# Fitting a Nanobody to a GGDEF Domain

The surface this nanobody covers belongs to a GGDEF domain-containing protein from Acetobacterium. It comprises a patch of β-sheet, the neighbouring loops and helices, and an acidic stretch at the start of the chain.

Target sequence: MDDLLENEYRRSNRTDLPFAVILLDVDQFKWVNDHFDHQAGDAILVELAKILRSSIRATDSVGRWGGEEFLIILPDTDETGAMNFAEKLRMRICEAHFEKPEHITASLGVTVYRGDCQLETIITRADHAMYAAKKAGRNQVHRI

Starting nanobody: EVQLVESGGGLVQAGGSLRLSCVASGINVGSTMMAWYRQPPGNERDWVATIVGSITKYADSVKGRFTVSRDNAKNTLYLQMNSLEPEDTATYYCWDQKNGIWGQGTLVTVSS

Modelled complex:
Amino acid sequence: MDDLLENEYRRSNRTDLPFAVILLDVDQFKWVNDHFDHQAGDAILVELAKILRSSIRATDSVGRWGGEEFLIILPDTDETGAMNFAEKLRMRICEAHFEKPEHITASLGVTVYRGDCQLETIITRADHAMYAAKKAGRNQVHRI
Amino acid sequence: EVQLVESGGGLVQAGGSLRLSCVASGINVGSTMMAWYRQPPGNERDWVATIVGSITKYADSVKGRFTVSRDNAKNTLYLQMNSLEPEDTATYYCWDQKNGIWGQGTLVTVSS
Repeated sequence: MDDLLENEYRRSNRTDLPFAVILLDVDQFKWVNDHFDHQAGDAILVELAKILRSSIRATDSVGRWGGEEFLIILPDTDETGAMNFAEKLRMRICEAHFEKPEHITASLGVTVYRGDCQLETIITRADHAMYAAKKAGRNQVHRI
Repeated sequence: EVQLVESGGGLVQAGGSLRLSCVASGINVGSTMMAWYRQPPGNERDWVATIVGSITKYADSVKGRFTVSRDNAKNTLYLQMNSLEPEDTATYYCWDQKNGIWGQGTLVTVSS
């Protein structure tokens, strides 16, 4: 039973060290597919995956979590560290050069587990934070 | 050395079922975020499903028909595919996103 997320949850409860979960959604991705084509949208996701993989530490995890969503897990990371990482990542995406369109932004939701909820709730909190970032105007990071 | 080997593909009639396996070595399938992708003929690879711990997420096109699961003792990831449609025809890959490792793929052909 060495499951990634469950291991972080148990380790956090044992050590009182927090871990962070980030959900990332590509802004206006449907518009890209509608105005260019699905190949353009696919190319964006490929480039984004490369940016994400080059941005994480060896102990971190990243994975596709939807059509244009990605999940990131940062072990041993508090609120300040998580927000700094997320903002740096947002800027890297914003500043990166894509093909069609040349510039893309993302909205990110951050939550930090501190023994304050059940395991199943952690990803839901990150999702709510990401939705708040989108409602607030996109291209930003929110934490709950 | 990380290695992923898919199997279980084949020819199946529309409405039928297949179960794909992905046997891993060099990593523990439970300790990383694992995913299934598929590549339809002449197209790019499309995301199908992700599993992290006990939590799963599916592409809309397969939700309710496909189920990803894992057997940690066998270090194996599974994709159960039900109610198959011709549009599901593709080479299916398992993917270790952190290490950037693909398997060789297993071909699924769904006939009308």

Every structure and verdict here comes from prediction, with no affinity measured. Residues are numbered sequentially along each chain, not by an antibody scheme. All edits are in the binder, within its complementarity-determining regions (CDRs). Each mutant is built on the current lead, initially the starting nanobody, and its edits are carried forward only if it replaces that lead.

## CDR1 and CDR2 around target Leu4 and Trp65

The first mutant combines Ser31Arg and Lys57Arg. Ser31 grazes target Asp2 and Leu4, while Lys57 rests on target Trp65, hydrogen-bonds to its backbone and forms a salt bridge with target Glu69. The pair is inferior by the score. Arg31 makes only glancing contacts, and Arg57 keeps the packing and salt bridge but loses the hydrogen bond. That loss may contribute, although neither edit is isolated.

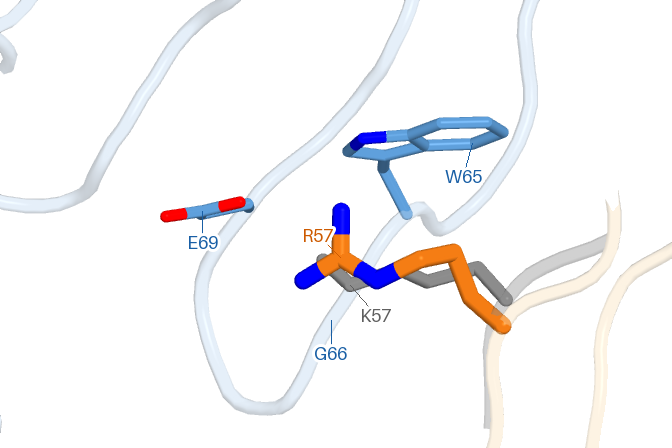
Lys57Arg beside target Trp65, Gly66 and Glu69, with the old side chain gray, the new one orange and target residues blue. The close-ups each come from a single predicted structure, whose polar contacts are dashed; the description keeps to bonds found in a majority of the models.

Ser31Asp comes with Thr50Gln, which replaces a threonine that lies against target Trp65 and hydrogen-bonds to the backbone of target Arg64. By the score, this mutant is far inferior. It yields no reliable pose from which to read contacts. Glutamine may be too long for the site, or aspartate may be repelled by the target's acidic N-terminus.

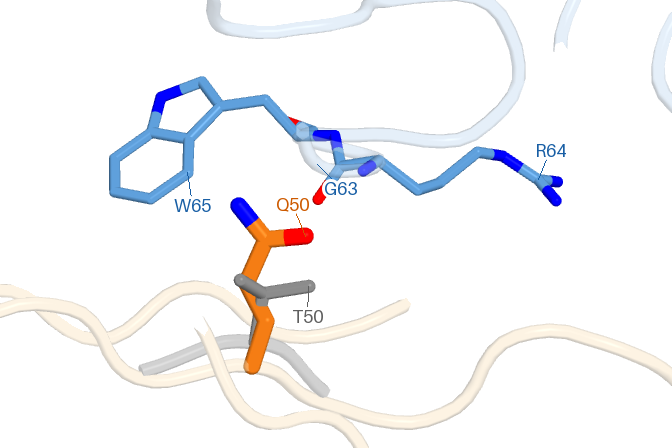
Thr50Gln, laid onto the earlier design's pose, near target Gly63, Arg64 and Trp65.

Thr50Ser alone removes a methyl group from the same residue beside target Arg64 and Trp65, keeping its hydroxyl. The result is far inferior by the score, and the binder cannot be placed with confidence. The methyl may support packing in this design, but there are no contacts to confirm it.

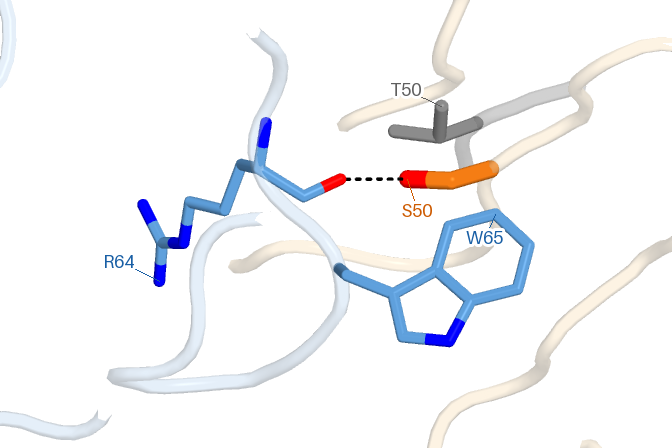
Thr50Ser beside target Arg64 and Trp65.

Thr32Ile and Gly53Leu enlarge residues that brush target Leu4 and Asp3, respectively. This combination proves far inferior by the score, with no dependable pose. Either side chain could crowd its surroundings, and losing glycine could also strain the CDR2 turn.

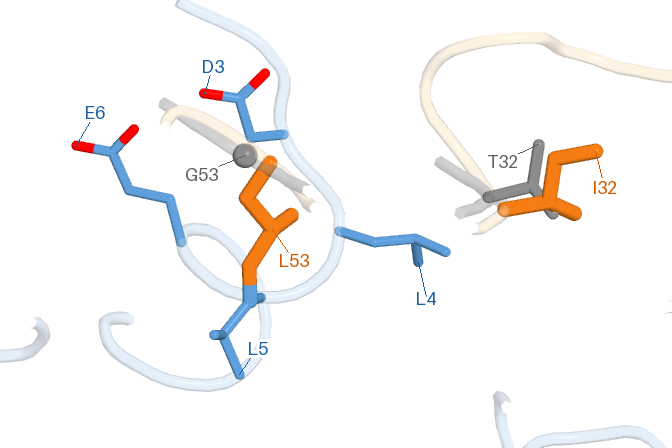
Gly53Leu and Thr32Ile near target Asp3, Leu4, Leu5 and Glu6.

## The face of the sheet

The next mutant pairs Met33Ile with Thr50Ser. Met33 lies across target Ser61, Val62, Gly63, Leu71 and Ile73, while Thr50 meets target Arg64 and Trp65. Superior by the score, this mutant becomes the current lead. Ile33 trades target Ile73 for Trp65, Ser50 preserves threonine's contacts, and binder Val52 gains contact with target Leu5.

Since Thr50Ser alone fares poorly, Met33Ile is what makes the difference when serine is present. The branched, less flexible isoleucine may seat the binder better on the sheet. An edit's value can thus depend on its neighbours.

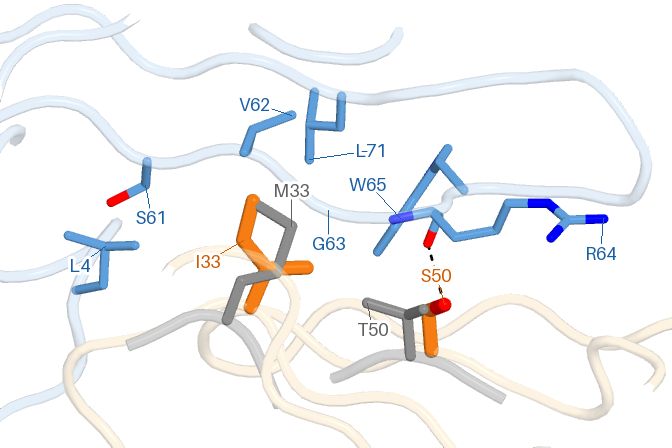
Met33Ile and Thr50Ser with target Leu4, Ser61 through Trp65, and Leu71.

## CDR1 and the target's N-terminus

Gly30Arg and Ser31Arg alter adjacent residues. Gly30 shares a backbone-to-backbone hydrogen bond with target Leu4, and Ser31 skims target Asp2 and Leu4. The mutant is superior by the score, so both arginines enter the current lead. Arg30 keeps the backbone bond, lies along target Met1 through Asp3, hydrogen-bonds to the Met1 backbone and forms a salt bridge with Asp3. Arg31 touches target Met1, though it also approaches the like charge of target Arg11. Broader contact and positive charge beside an acidic segment plausibly explain the joint gain.

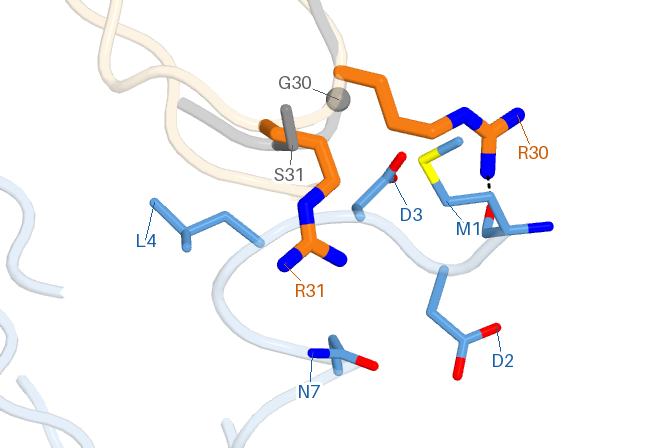
Gly30Arg and Ser31Arg beside target Met1 through Leu4 and Asn7.

Arg31Leu replaces the arginine resting on target Met1, and Ala35Glu changes a residue with no steady target contact. Together they are far inferior by the score, and the pose becomes uncertain. Glutamate may be hard to accommodate in alanine's space, though the leucine could share the blame.

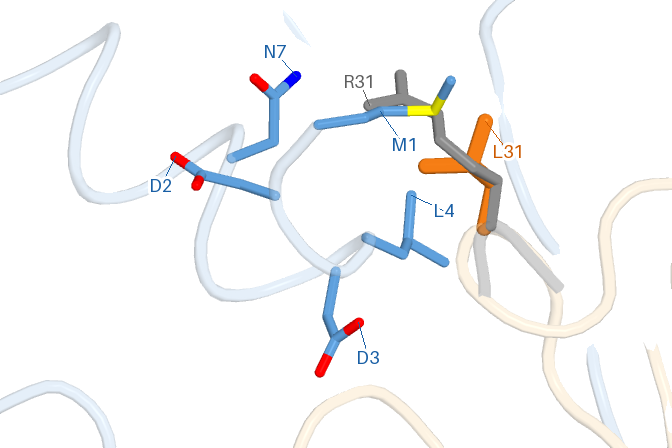
Arg31Leu, laid onto the earlier design's pose, near target Met1 through Leu4 and Asn7.

Arg31Val alone puts a short, branched side chain at that contact with target Met1. It is inferior by the score. Val31 only grazes target Leu4 and Ser61, while binder Arg30 loses its hydrogen bond to target Met1 and its salt bridge. Valine probably lacks the reach to pack well here.

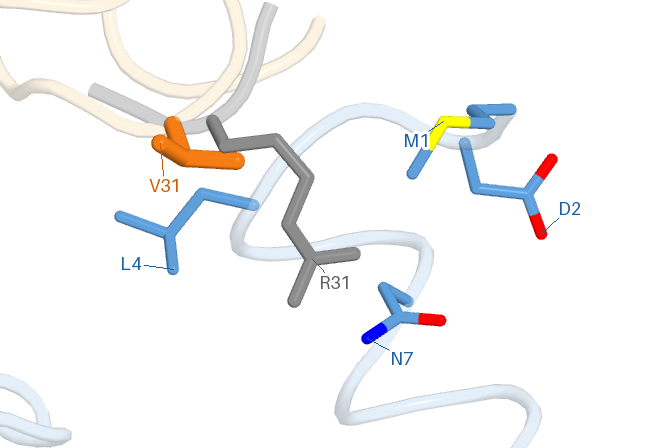
Arg31Val near target Met1, Asp2, Leu4 and Asn7.

## CDR2 and CDR3 along the target backbone

Ser50Thr restores threonine beside target Arg64 and Trp65, while Lys98Gln replaces a lysine that touches target Ile56 and hydrogen-bonds to the backbones of target Ala58 and Asp60. The score marks this mutant as far inferior. Thr50 keeps serine's contacts, whereas Gln98 adds contact with target Val62 but loses the bond to Ala58. Lysine's charged tip may suit these backbone carbonyls better, although an effect of threonine cannot be excluded.

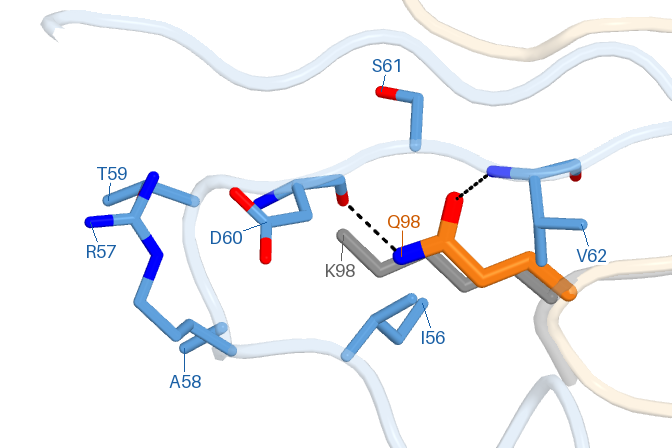
Lys98Gln beside target Ile56 through Val62.

## CDR1 from the N-terminal edge to the sheet

Arg31Tyr substitutes an aromatic ring for the arginine against target Met1. This mutant is inferior by the score. Tyr31 settles on target Asp3, and binder Arg30 loses its salt bridge there. A rigid ring may fit this edge less readily than a flexible chain.

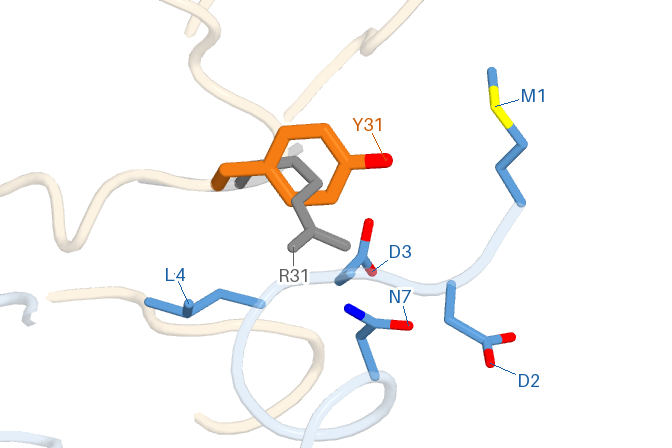
Arg31Tyr with target Met1 through Leu4 and Asn7.

Asn28Ser and Arg31Met both change neighbours of target Met1, which the asparagine brushes and the arginine lies against. The mutant is about level by the score, and the current lead stays. Ser28 has no steady contact, and Met31 rests on target Leu4. Binder Arg30 shifts its hydrogen bond from target Met1 to Asp2 and again loses the salt bridge. That bridge alone therefore seems unable to explain the valine and tyrosine results, and a long, flexible residue at binder position 31 may matter more.

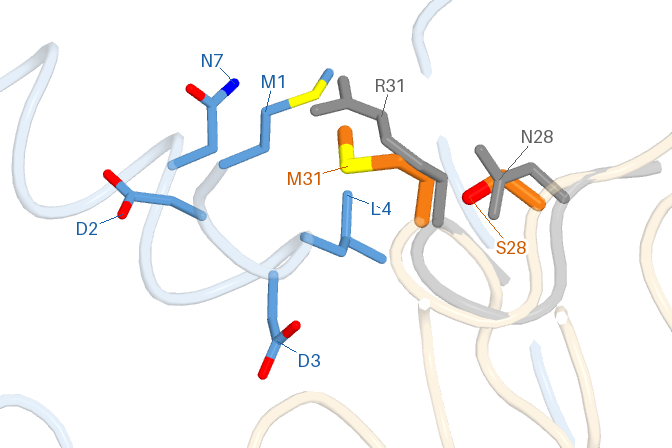
Arg31Met and Asn28Ser near target Met1 through Leu4 and Asn7.

Arg30Glu reverses the charge of the side chain running along target Met1, Asp2 and Asp3. By the score it is far inferior. Glu30 retains contact with target Asp2 and the backbone bond to target Leu4, but arginine's other interactions vanish. Repulsion from the aspartates probably compounds the lost packing.

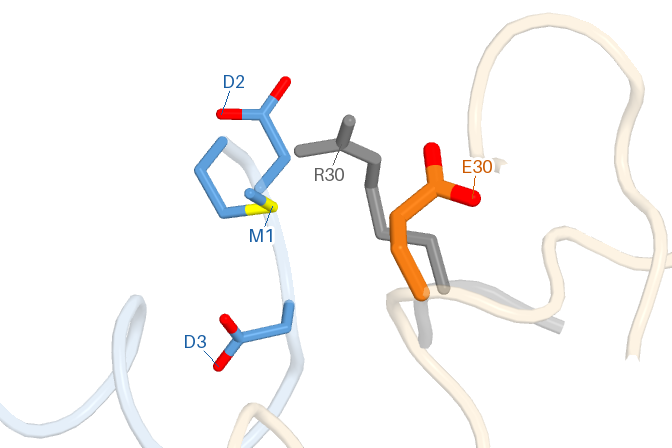
Arg30Glu beside target Met1, Asp2 and Asp3.

Arg30Lys keeps a positive charge at that acidic segment, while Ile33Ala trims the side chain covering target Ser61, Val62, Gly63 and Leu71. The pair is far inferior by the score and gives no trustworthy pose. A gap over the sheet is a plausible cause, but lysine's part remains unknown.

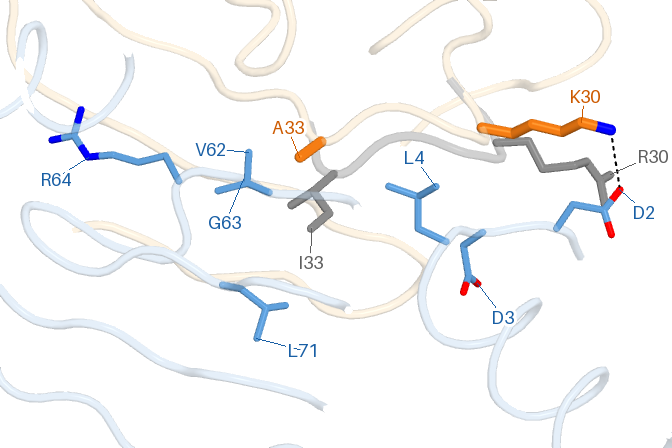
Ile33Ala and Arg30Lys with target Asp2 through Leu4, Val62 through Arg64, and Leu71.

## CDR3 between sheet and helix

Gln97Leu replaces a polar side chain lying against target Val62, Gly63 and Phe70. This edit is superior by the score and joins the current lead. Leu97 keeps those contacts, reaches target Ala49 and hydrogen-bonds through its own backbone to target Arg53. The largely nonpolar site likely suits leucine better than an amide.

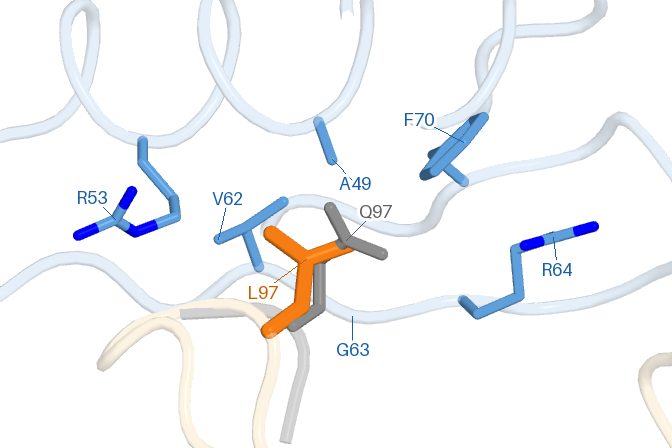
Gln97Leu among target Ala49, Arg53, Val62, Gly63, Arg64 and Phe70.

## CDR1 and CDR2 across the sheet and its rim

Ile33Leu moves a branch point over target Ser61 through Gly63 and Leu71, and Lys57Arg changes the partner of target Trp65 and Glu69. The mutant is far inferior by the score. Arg57 keeps lysine's contacts, but Leu33 loses target Ser61 and binder Leu97 loses its bond to target Arg53. The new shape may disturb seating on the sheet, though arginine, also present in an earlier inferior mutant, may contribute.

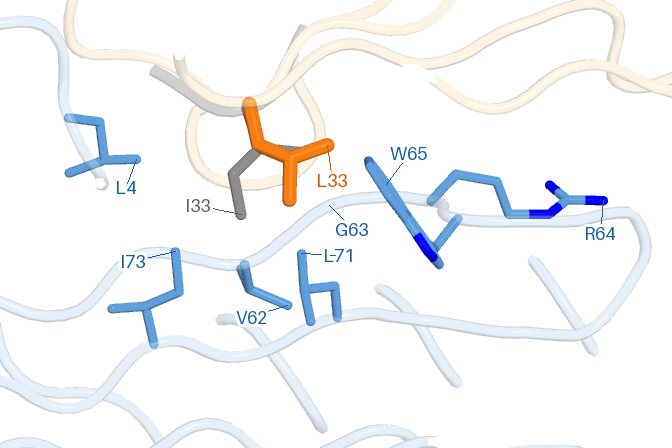
Ile33Leu with target Leu4, Val62 through Trp65, Leu71 and Ile73.

Asn28Asp changes a residue now without steady target contact, and Gly53Leu enlarges the glycine grazing target Asp3. Far inferior by the score, this mutant cannot be positioned reliably. Both mutants containing Gly53Leu behave this way, suggesting that the turn needs glycine's size or flexibility, but the edit is never tested alone.

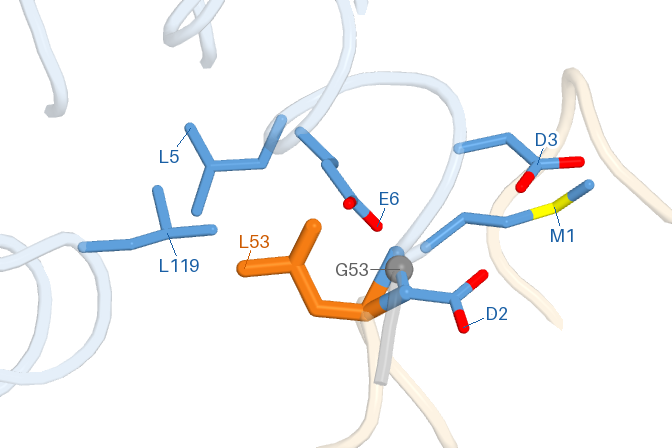
Gly53Leu near target Met1, Asp2, Asp3, Leu5, Glu6 and Leu119.

## The whole interface

The best design carries Gly30Arg, Ser31Arg, Met33Ile, Thr50Ser and Gln97Leu. It is far superior to the start by the score, and its interface is predicted with confidence.

Final nanobody: EVQLVESGGGLVQAGGSLRLSCVASGINVRRTIMAWYRQPPGNERDWVASIVGSITKYADSVKGRFTVSRDNAKNTLYLQMNSLEPEDTATYYCWDLKNGIWGQGTLVTVSS

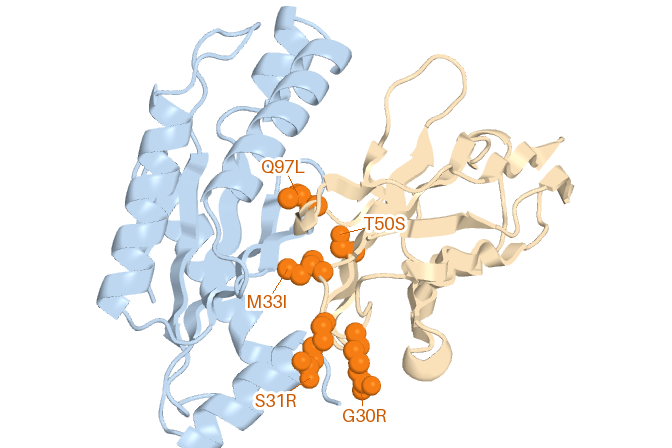
The final complex, with the target pale blue, the binder pale orange and side chains that differ from the start as orange spheres.

The predictions favor closely fitted nonpolar side chains on the sheet, with binder Ile33 over target Val62, Gly63 and Leu71, and binder Leu97 between target Ala49 and Phe70. Binder Trp47, Val52 and Ile55 gather around target Trp65, though these positions are never varied. Polar contacts come from the binder's Ser50, whose small hydroxyl side chain is favored in company with Ile33, and from its Lys57 and Lys98, which hydrogen-bond to the target backbone.

At the acidic N-terminus, the predictions favor arginine at binder position 30 and a long, flexible side chain at 31. The exact pairings appear changeable: in the final model, Arg30 keeps only its backbone bond to target Leu4, while Arg31 bonds to the backbone of target Asp2.

The clearest things to avoid in the binder are glutamate at 30, valine or tyrosine at 31, and Ser50 alongside Met33. Less certainly, because the evidence comes from paired edits, the predictions also disfavor shrinking or reshaping Ile33, placing a charge at 35, adding bulk at 50 or 53, and replacing Lys57 or Lys98.